The binder in this design run covers a mostly helical face of a sigma-70 region 4 domain-containing protein from an unclassified Sphingomonas, along with a short adjoining loop. Charged side chains cluster toward one end of this surface, and a more hydrophobic patch lies toward the other.

The target sequence is: MCNKISDTEALERIAAALESMPDWPRAVFVRHRFDDADYSTIAAELRISVKLVERHFATAMLHLHRAVFEDDQP

The binder is an antibody Fv, which starts as: VH: QVQLQQPGAELVMPGASVKLSCKASGYTFPFYFMHWVKQRPGEGLEWIGEIFSITGNTNDNQKFKGKATLTVDKSSSTAYMQLSSLTSEDSAVYYCAREIVTLDFEDRMEYWGQGTSVTVSS VL: DIQMTQSPSSLSASLGGKVTITCKASQDISSLLAWYQHKPGKGPRLLIHYAFKLQPGIPSRFSGSGSGRDYSFSISNLEPVDIATYYCLQEYDLDTFGAGTKLELK

A model of the two together, with the target as the first chain:
């Protein structure tokens, strides 16, 4: 069940989620979404495979989704 | 819990196309990778490719370029694989599988469908 | 492309015995390797991920080890239910299955 929250509360949750996010997902998310780096560039910078970059991005997306919606529990 | 439902069998004609479905339930479908795997009778498992459901981006085994096309329909939580220009070499069981989710990234295909048996007519 | 060489292609062993299966990658895959069990008529079953970590519900008689390019998988105290084909899968860059090992009991 998704709870309705204010725009201010949503931004606060996103900020907290970025701070609490593991280092690799956060690094990938910031580089890709804020700096517009493509996955191959990020992979070279981090010295990991493109596959791992994609997984880190997916984890960041899930982490942020849960932070805004108070966990989408399986 | 997590379930991946696939049709049991498809009988198709040579030269035709078929679109195989994998209906997912029990998790937040868009946030995970869905994999497709082929096994011909008497042969081993062969990875076809993967799709990230949020972006629709795929990573594909080059062997299946032009043969397999992976898509998702997020509204129905269903992944699809279209096989084109069917030949007898495409007769196989095709599995979908979802990556296990952890925050430490040590996970691989944990949940599997039961497979769809595709027979290209003899 | 990362190639996986799995050995042996088949083996026979006695109940209660131990078998070992190996996979060698064409490059370092940083332990991003899983082991699967596959029985006819069912989807494959994940046994071990990250080279050595047992999945929940998998008996401890299954084990994995290795690093770099070289990985091993063992089953001890073999039971009739262990009759299956076993596969390694590298997950470092794209995915590549080994050719499989068919296990039969004598």
């Amino acid at each position: 069940m998704c709870n309705k929250i204010s725009d201010t509360e949503a931004l606060e949750r996103i900020a907290a989620a970025l701070e609490s996010m593991p280092d690799w997902p956060r690094a990938v998310f910031v580089r890709h979404r804020f700096d517009d780096a493509d996955y191959s560039t990020i992979a070279a910078e981090l010295r990991i495979s493109v596959k791992l970059v994609e997984r880190h991005f997916a984890t960041a997306m899930l982490h942020l989704h849960r932070a805004v919606f108070e966990d989408d529990q399986p | 819990q997590v379930q991946l439902q696939q049709p049991g069998a498809e009988l198709v004609m040579p030269g035709a196309s078929v679109k195989l479905s994998c209906k997912a339930s029990g998790y937040t479908f868009p946030f995970y990778f869905m994999h497709w795997v082929k096994q011909r009778p008497g042969e081993g498992l062969e990875w076809i490719g993967e799709i990230f459901s949020i972006t629709g981006n795929t990573n594909d085994n080059q062997k299946f370029k032009g043969k397999a096309t992976l898509t998702v329909d997020k509204s129905s939580s269903t992944a699809y694989m279209q096989l084109s220009s069917l030949t007898s070499e495409d007769s196989a069981v095709y599995y979908c599988a979802r990556e296990i989710v952890t925050l430490d990234f040590e996970d691989r295909m944990e949940y599997w469908g039961q497979g769809t048996s595709v027979t290209v007519s003899s | 492309d990362i190639q996986m060489t799995q050995s042996p292609s088949s083996l026979s062993a006695s109940l209660g015995g131990k078998v070992t299966i190996t996979c060698k990658a064409s490059q370092d895959i940083s332990s991003l390797l899983a082991w699967y069990q596959h029985k006819p008529g069912k989807g494959p079953r994940l046994l071990i991920h990250y080279a050595f970590k047992l999945q929940p519900g998998i008996p401890s008689r299954f084990s994995g080890s290795g690093s770099g390019r070289d990985y091993s998988f063992s089953i001890s105290n073999l039971e009739p239910v262990d009759i299956a084909t076993y596969y390694c899968l590298q997950e470092y860059d794209l995915d590549t299955f080994g050719a499989g090992t068919k296990l039969e009991l004598k």

Numbering runs sequentially along each chain rather than by an antibody scheme. Binder residues are marked heavy or light, and all others belong to the target. Every structure and binding outcome here is a computational estimate, and none has been measured. Each mutant is built from, and compared with, the best design so far.

What does heavy S53A + F105V + D107P do to the starting design? In CDR-H3, heavy F105 rests on target H56, while heavy D107 has no steady contact, nor does heavy S53 in CDR-H2.

The mutant is predicted to bind far more tightly and becomes the best design so far. The valine reaches R55 as well as H56, the proline lies against K51 and L52, and the alanine makes no steady contact. Nearby, heavy V101 gains L62 and heavy T102 forms a backbone hydrogen bond with T59, while heavy R108 no longer sits near the like-charged K51. CDR-H3 probably fits the helix more closely, though no single change can take the credit.

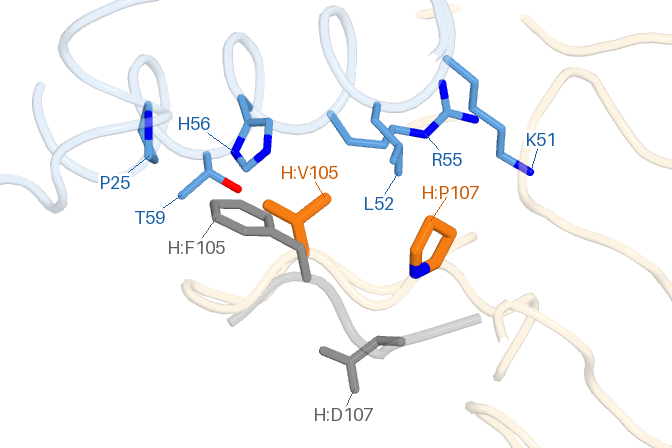
Heavy F105V + D107P beside target K51, L52, R55 and H56, with old side chains gray, new ones orange and target residues blue. Each close-up shows one of several predicted models, with close polar atoms joined by dashes; the description keeps to bonds found in a majority of the models.

How does heavy F31D + N59G + V105A fare? Heavy F31, in CDR-H1, covers target M61, L62 and H65; heavy N59, in CDR-H2, hydrogen-bonds to E54; and heavy V105 touches R55 and H56.

It is predicted to bind far worse, and no reliable complex emerges. A charge on the hydrophobic patch, a lost hydrogen bond and a smaller CDR-H3 side chain could each contribute.

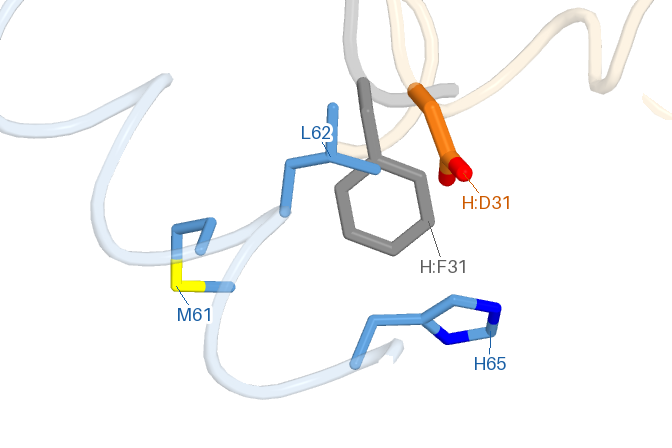
Heavy F31D laid onto the earlier pose, with target M61, L62 and H65.

Heavy E99, in CDR-H3, lies against target R55 and forms a salt bridge with it. What follows from heavy E99N alone?

The change is computed to be highly unfavorable, leaving the binder's placement uncertain. Asparagine is shorter and neutral, so the reach and charge of glutamate probably help hold the arginine.

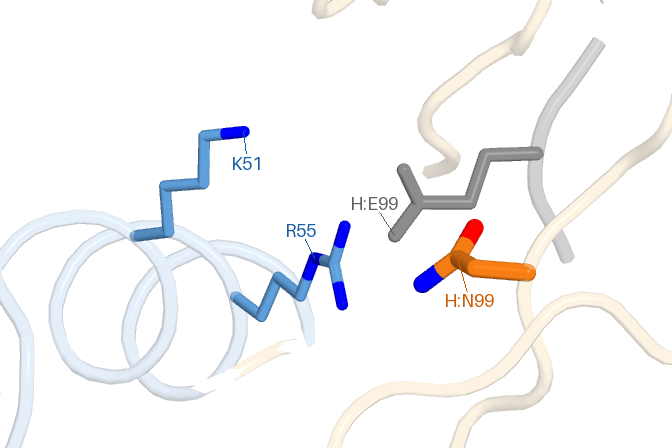
Heavy E99N with target K51 and R55.

What about heavy F31V + F33E with light D93S? Heavy F31 sits on the hydrophobic patch, its CDR-H1 neighbor heavy F33 lies across target E54 and R55, and light D93, in CDR-L3, touches S49.

Predicted binding is far weaker, with no trustworthy pose to inspect. Exchanging a ring for an acid beside E54 is a plausible cause, but the changes cannot be separated.

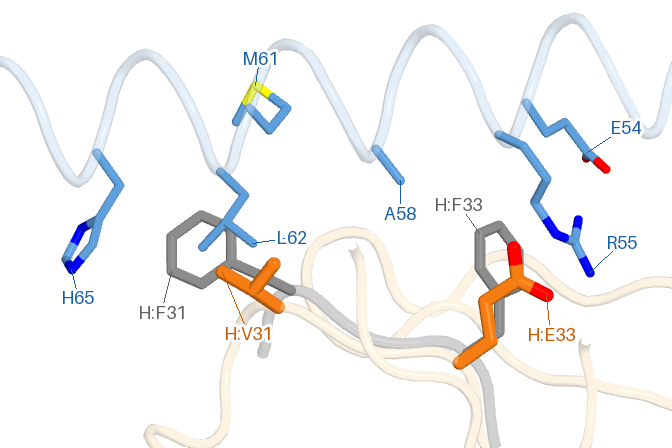
Heavy F31V + F33E placed on the earlier pose, near target E54, R55, M61, L62 and H65.

Suppose the same CDR-H1 rings are replaced in heavy F31R + F33R, along with light Y92R. That CDR-L3 tyrosine touches target S49 and L52 and makes a backbone hydrogen bond to S49. What happens?

This mutant is predicted to bind much worse and finds no convincing position. It trades aromatic surface for positive charge against a face that already carries K51 and R55, so both poorer packing and repulsion are likely.

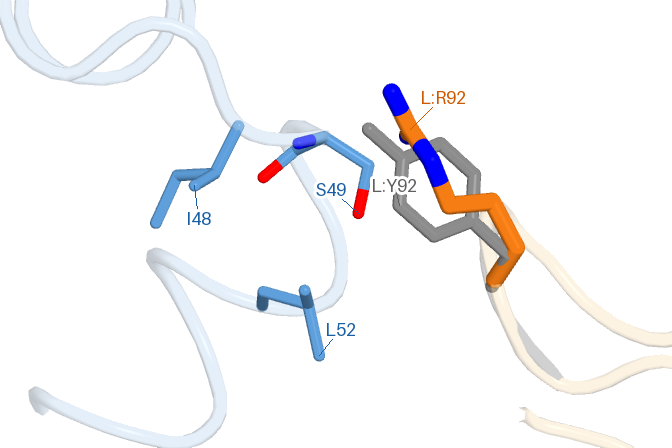
Light Y92R overlaid on the earlier pose, with target I48, S49 and L52.

Heavy V105 meets target R55 and H56, heavy P107 meets K51 and L52, and light S30, in CDR-L1, has no steady partner. What is the effect of heavy V105G + P107A with light S30N?

The combination is computed to be unfavorable. The glycine and alanine only graze the target, and the asparagine finds no partner. Heavy V101 shifts from T59 and L62 to R55, and heavy T102 loses its bond to T59. Smaller, more flexible residues may leave CDR-H3 less well seated.

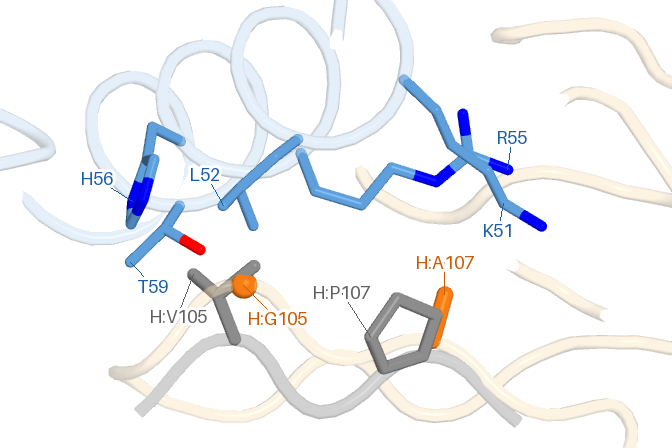
Heavy V105G + P107A near target K51, L52, R55 and H56.

In CDR-L3, light E91 makes a backbone hydrogen bond with target K51, and light D95 forms a salt bridge to it. What if light E91D + D95T is combined with heavy F31R, at the ring covering M61, L62 and H65?

Binding is predicted to be far worse, and the complex cannot be modelled with confidence. The mutant disturbs both the lysine's partners and the hydrophobic patch, and either could be responsible.

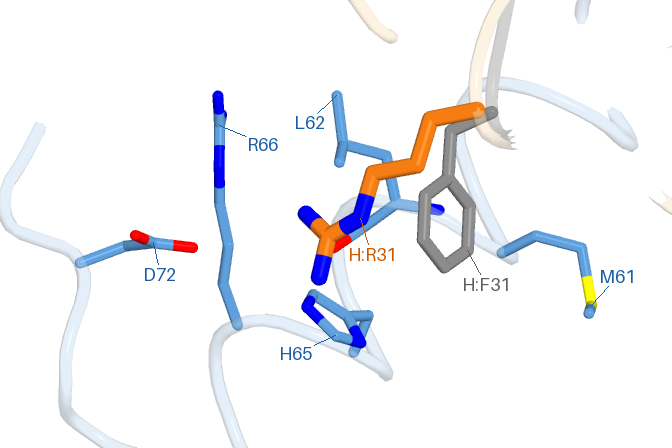
Heavy F31R set onto the earlier pose, with target M61, L62, H65 and R66.

What comes of heavy I100E with light L32Y + K53R? Light L32, in CDR-L1, touches target L52, while heavy I100 in CDR-H3 and light K53 in CDR-L2 have no steady contacts.

The mutant is predicted to bind more tightly, and all its changes are carried forward. The tyrosine keeps the contact with L52, and the other new residues stay clear of the target. Heavy N57 gains a hydrogen bond to E54 and heavy V101 trades T59 for A58, while heavy P107 leaves L52 and heavy L103 leaves P22. The gain may come from this readjustment, but its source is unclear.

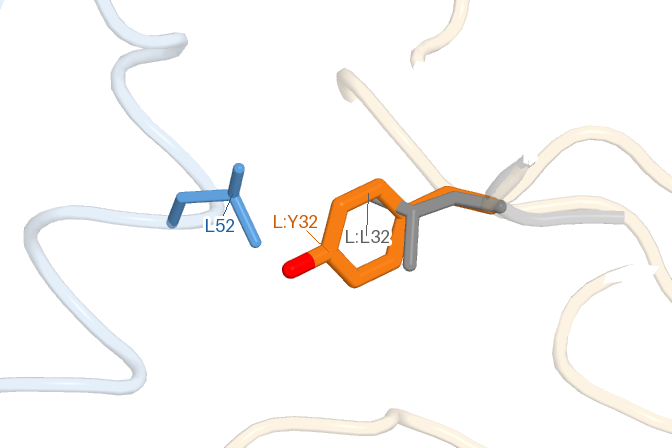
Light L32Y beside target L52.

How does light E91D behave alone, at the residue with a backbone hydrogen bond to target K51?

It is predicted to bind more weakly. Aspartate keeps that bond and the negative charge, but the hydrogen bond from heavy N57 to E54 disappears. Side-chain length may matter indirectly, since the local contacts do not explain the loss.

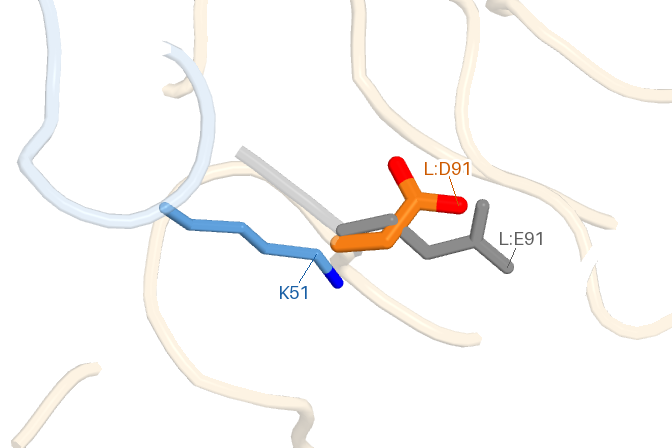
Light E91D beside target K51.

Heavy N59 hydrogen-bonds to target E54, heavy L103 in CDR-H3 lies on L62 and H63, and light Y32 touches L52. Where does heavy N59K + L103N with light Y32H lead?

The set is computed to be strongly unfavorable. The lysine does form a salt bridge with E54, but the asparagine and histidine make no steady contact. Heavy F33 also comes off E54 and A58, and heavy N57 loses E54. The new ion pair apparently cannot make up for the lost packing.

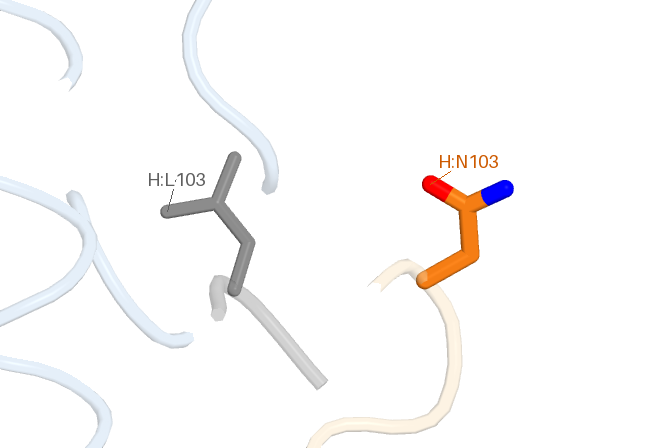
Heavy L103N with the old binder laid onto the new pose, where no target residue is near enough to draw.

What does heavy F29W + F31L + F33L do within CDR-H1? Heavy F29 has no steady contact, heavy F31 covers the hydrophobic patch, and heavy F33 now spans target E54, R55 and A58.

The prediction is for much weaker binding. The tryptophan reaches L62 and H65, and heavy L31 keeps the old ring's partners, but heavy L33 holds only R55. Heavy F52 also moves from A58 to E54, and heavy N57 loses its hydrogen bond. The smaller residue at heavy 33 is a suspect, although the bulky tryptophan could also shift the loop.

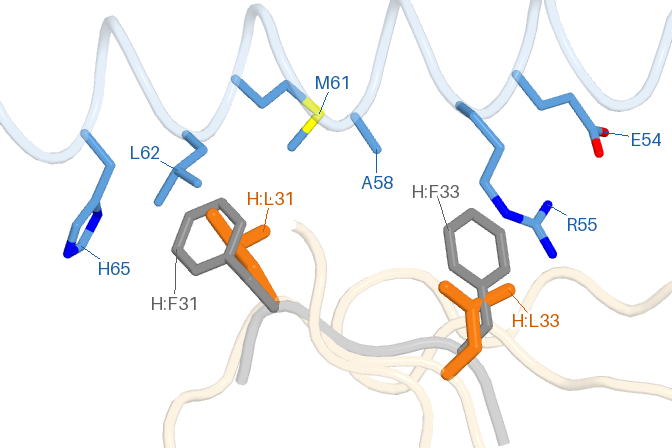
Heavy F31L + F33L against target E54, R55, A58, M61, L62 and H65.

Heavy F29 makes no steady contact with the target. What is the result of heavy F29S?

This mutant is predicted to bind better and becomes the best design so far. The serine has no steady contact either, and light L94 loses a backbone hydrogen bond to K51, so the contacts offer no explanation. An effect on the shape of CDR-H1 is possible.

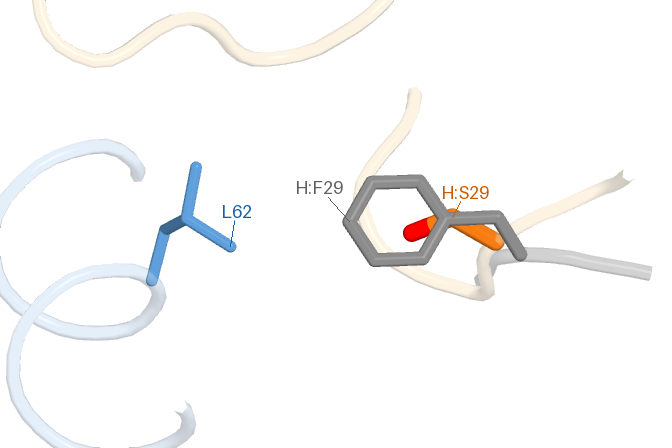
Heavy F29S with target L62.

How does heavy F31H + F52H + V105L compare? Heavy F31 lies on target M61, L62 and H65, heavy F52 in CDR-H2 on A58, and heavy V105 now on R55, H56 and T59.

Predicted binding is about the same, and the changes are not kept. Both histidines preserve the contacts of the phenylalanines, while the leucine retains only H56. A more polar ring seems able to do the same work at these sites.

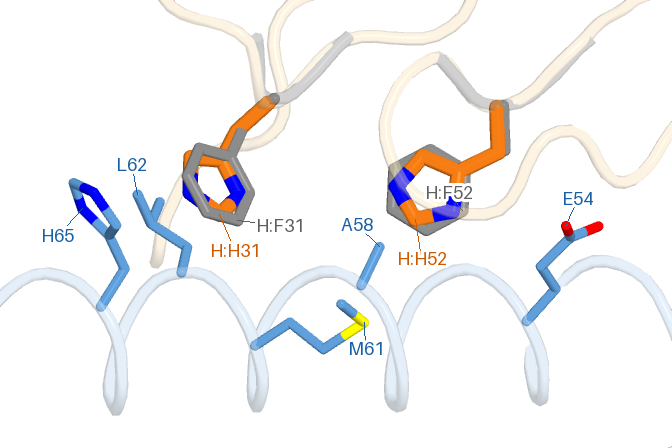
Heavy F31H + F52H near target A58, M61, L62 and H65.

What happens with heavy E99S + V105A and light Y92W? Heavy E99 pairs with target R55, heavy V105 touches R55, H56 and T59, and light Y92 now lies along I48, S49 and L52, hydrogen-bonding to S49.

The mutant is predicted to bind worse. The serine hydrogen-bonds to R55, but the salt bridges to that arginine from heavy positions 99 and 50 are gone. The alanine keeps only T59, and the tryptophan holds I48 and L52 but less of S49. Unlike heavy E99N, this mutant still gives a defined complex, so charge at heavy 99 appears helpful without being essential for docking.

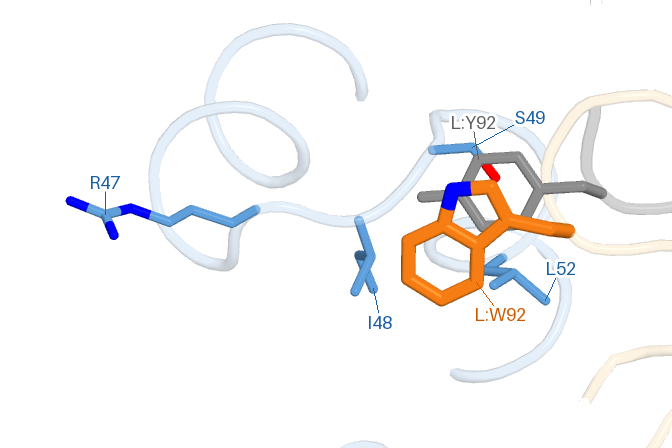
Light Y92W beside target R47, I48, S49 and L52.

Light D95 forms a salt bridge with target K51. What does light D95K do?

The change is computed to be unfavorable. The new lysine sits near the like-charged R55, and K51 loses heavy P107 and light E91, touching heavy N59 and light L94 instead. Reversing the charge probably turns attraction into repulsion.

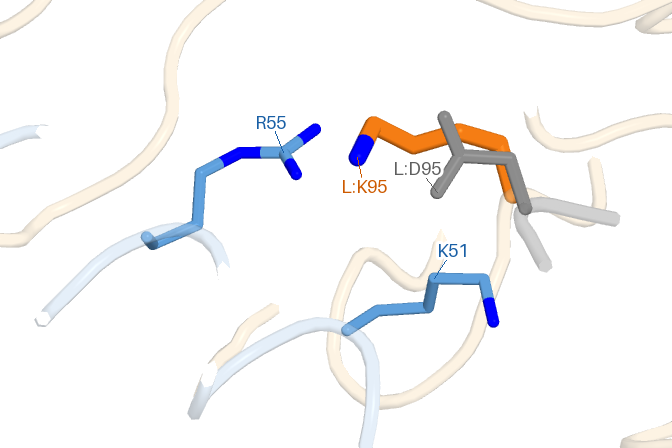
Light D95K with target K51 and R55.

And heavy F33K, at the ring that spans target E54, R55 and A58?

It is predicted to bind far more weakly. The lysine loses the ring's packing and brings positive charge close to R55. Heavy E50 switches its salt bridge from R55 to K51, and heavy N57 lets go of E54. Since acidic, basic, polar and aliphatic replacements all appear in mutants with much weaker predicted binding, the ring itself probably matters, beyond any repulsion.

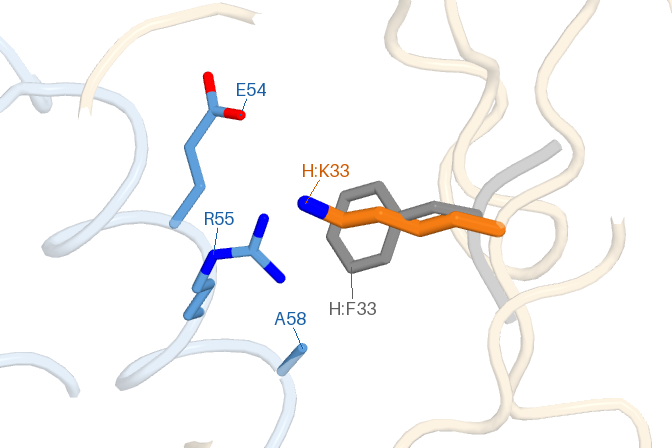
Heavy F33K with target E54, R55 and A58.

What is the effect of heavy F31I alone, on the patch formed by target M61, L62 and H65?

The change is computed to be roughly neutral and is not adopted. Isoleucine touches the same residues, and heavy P30 now meets H65 too. This site apparently does not require an aromatic side chain.

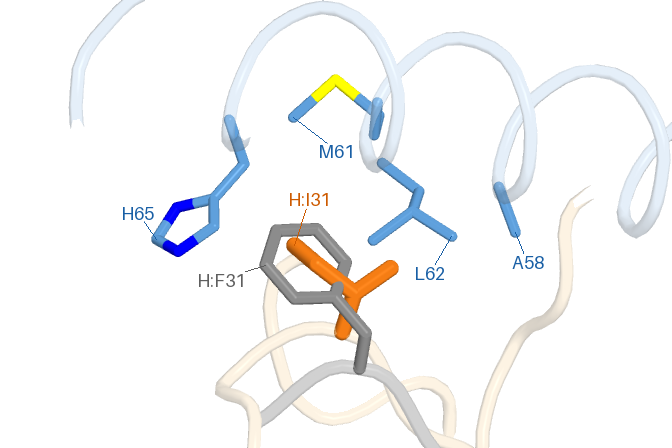
Heavy F31I against target M61, L62 and H65.

How does heavy F31M + F33N + L103F turn out? Heavy F31 covers target M61, L62 and H65, heavy F33 spans E54, R55 and A58, and heavy L103 touches L62 and H63.

Binding is predicted to be far worse. The new phenylalanine extends to R66, but the methionine misses M61 and the asparagine has no steady contact. Heavy E50 again swaps R55 for K51, and heavy N57 loses E54. The resemblance to heavy F33K points to the missing ring, though it does not prove the cause.

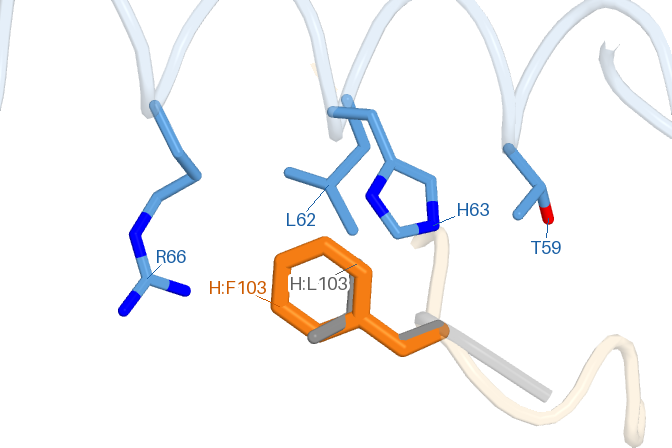
Heavy L103F near target T59, L62, H63 and R66.

The best design overall carries heavy F29S + S53A + I100E + F105V + D107P and light L32Y + K53R. It is predicted to bind far better than the start, with a confidently modelled interface.

Its sequence is: VH: QVQLQQPGAELVMPGASVKLSCKASGYTSPFYFMHWVKQRPGEGLEWIGEIFAITGNTNDNQKFKGKATLTVDKSSSTAYMQLSSLTSEDSAVYYCAREEVTLDVEPRMEYWGQGTSVTVSS VL: DIQMTQSPSSLSASLGGKVTITCKASQDISSYLAWYQHKPGKGPRLLIHYAFRLQPGIPSRFSGSGSGRDYSFSISNLEPVDIATYYCLQEYDLDTFGAGTKLELK

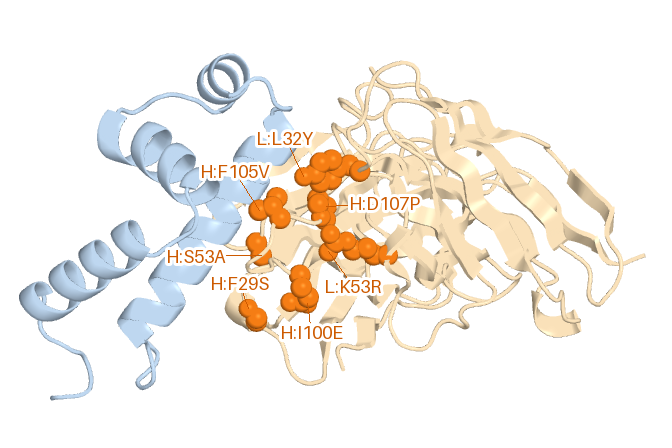
The final complex, with the target pale blue, the binder pale orange and side chains that differ from the start as orange spheres.

Against this target, the predictions favor a phenylalanine at heavy 33, lying across E54, R55 and A58, with acids around the basic residues: heavy E99 and E50 for R55, and light D95 and the full-length light E91 for K51. Heavy N57 and N59 supply hydrogen bonds to E54.

The patch of M61, L62 and H65 suits a sizeable uncharged side chain at heavy 31, where phenylalanine, isoleucine and, alongside other changes, histidine give similar predictions. Along the helix, the favored CDR-H3 has nonpolar residues at heavy 101, 103 and 105 and a proline at heavy 107. Light Y32 and Y92 cover L52 and the adjoining loop, and serine is preferred to phenylalanine at heavy 29 for reasons the contacts do not reveal.

The predictions argue against placing positive charge near K51 and R55, neutralizing their acidic partners, or replacing the ring at heavy 33. With less certainty, because these changes came in combinations, they also disfavor charge at heavy 31 and very small residues at heavy 105.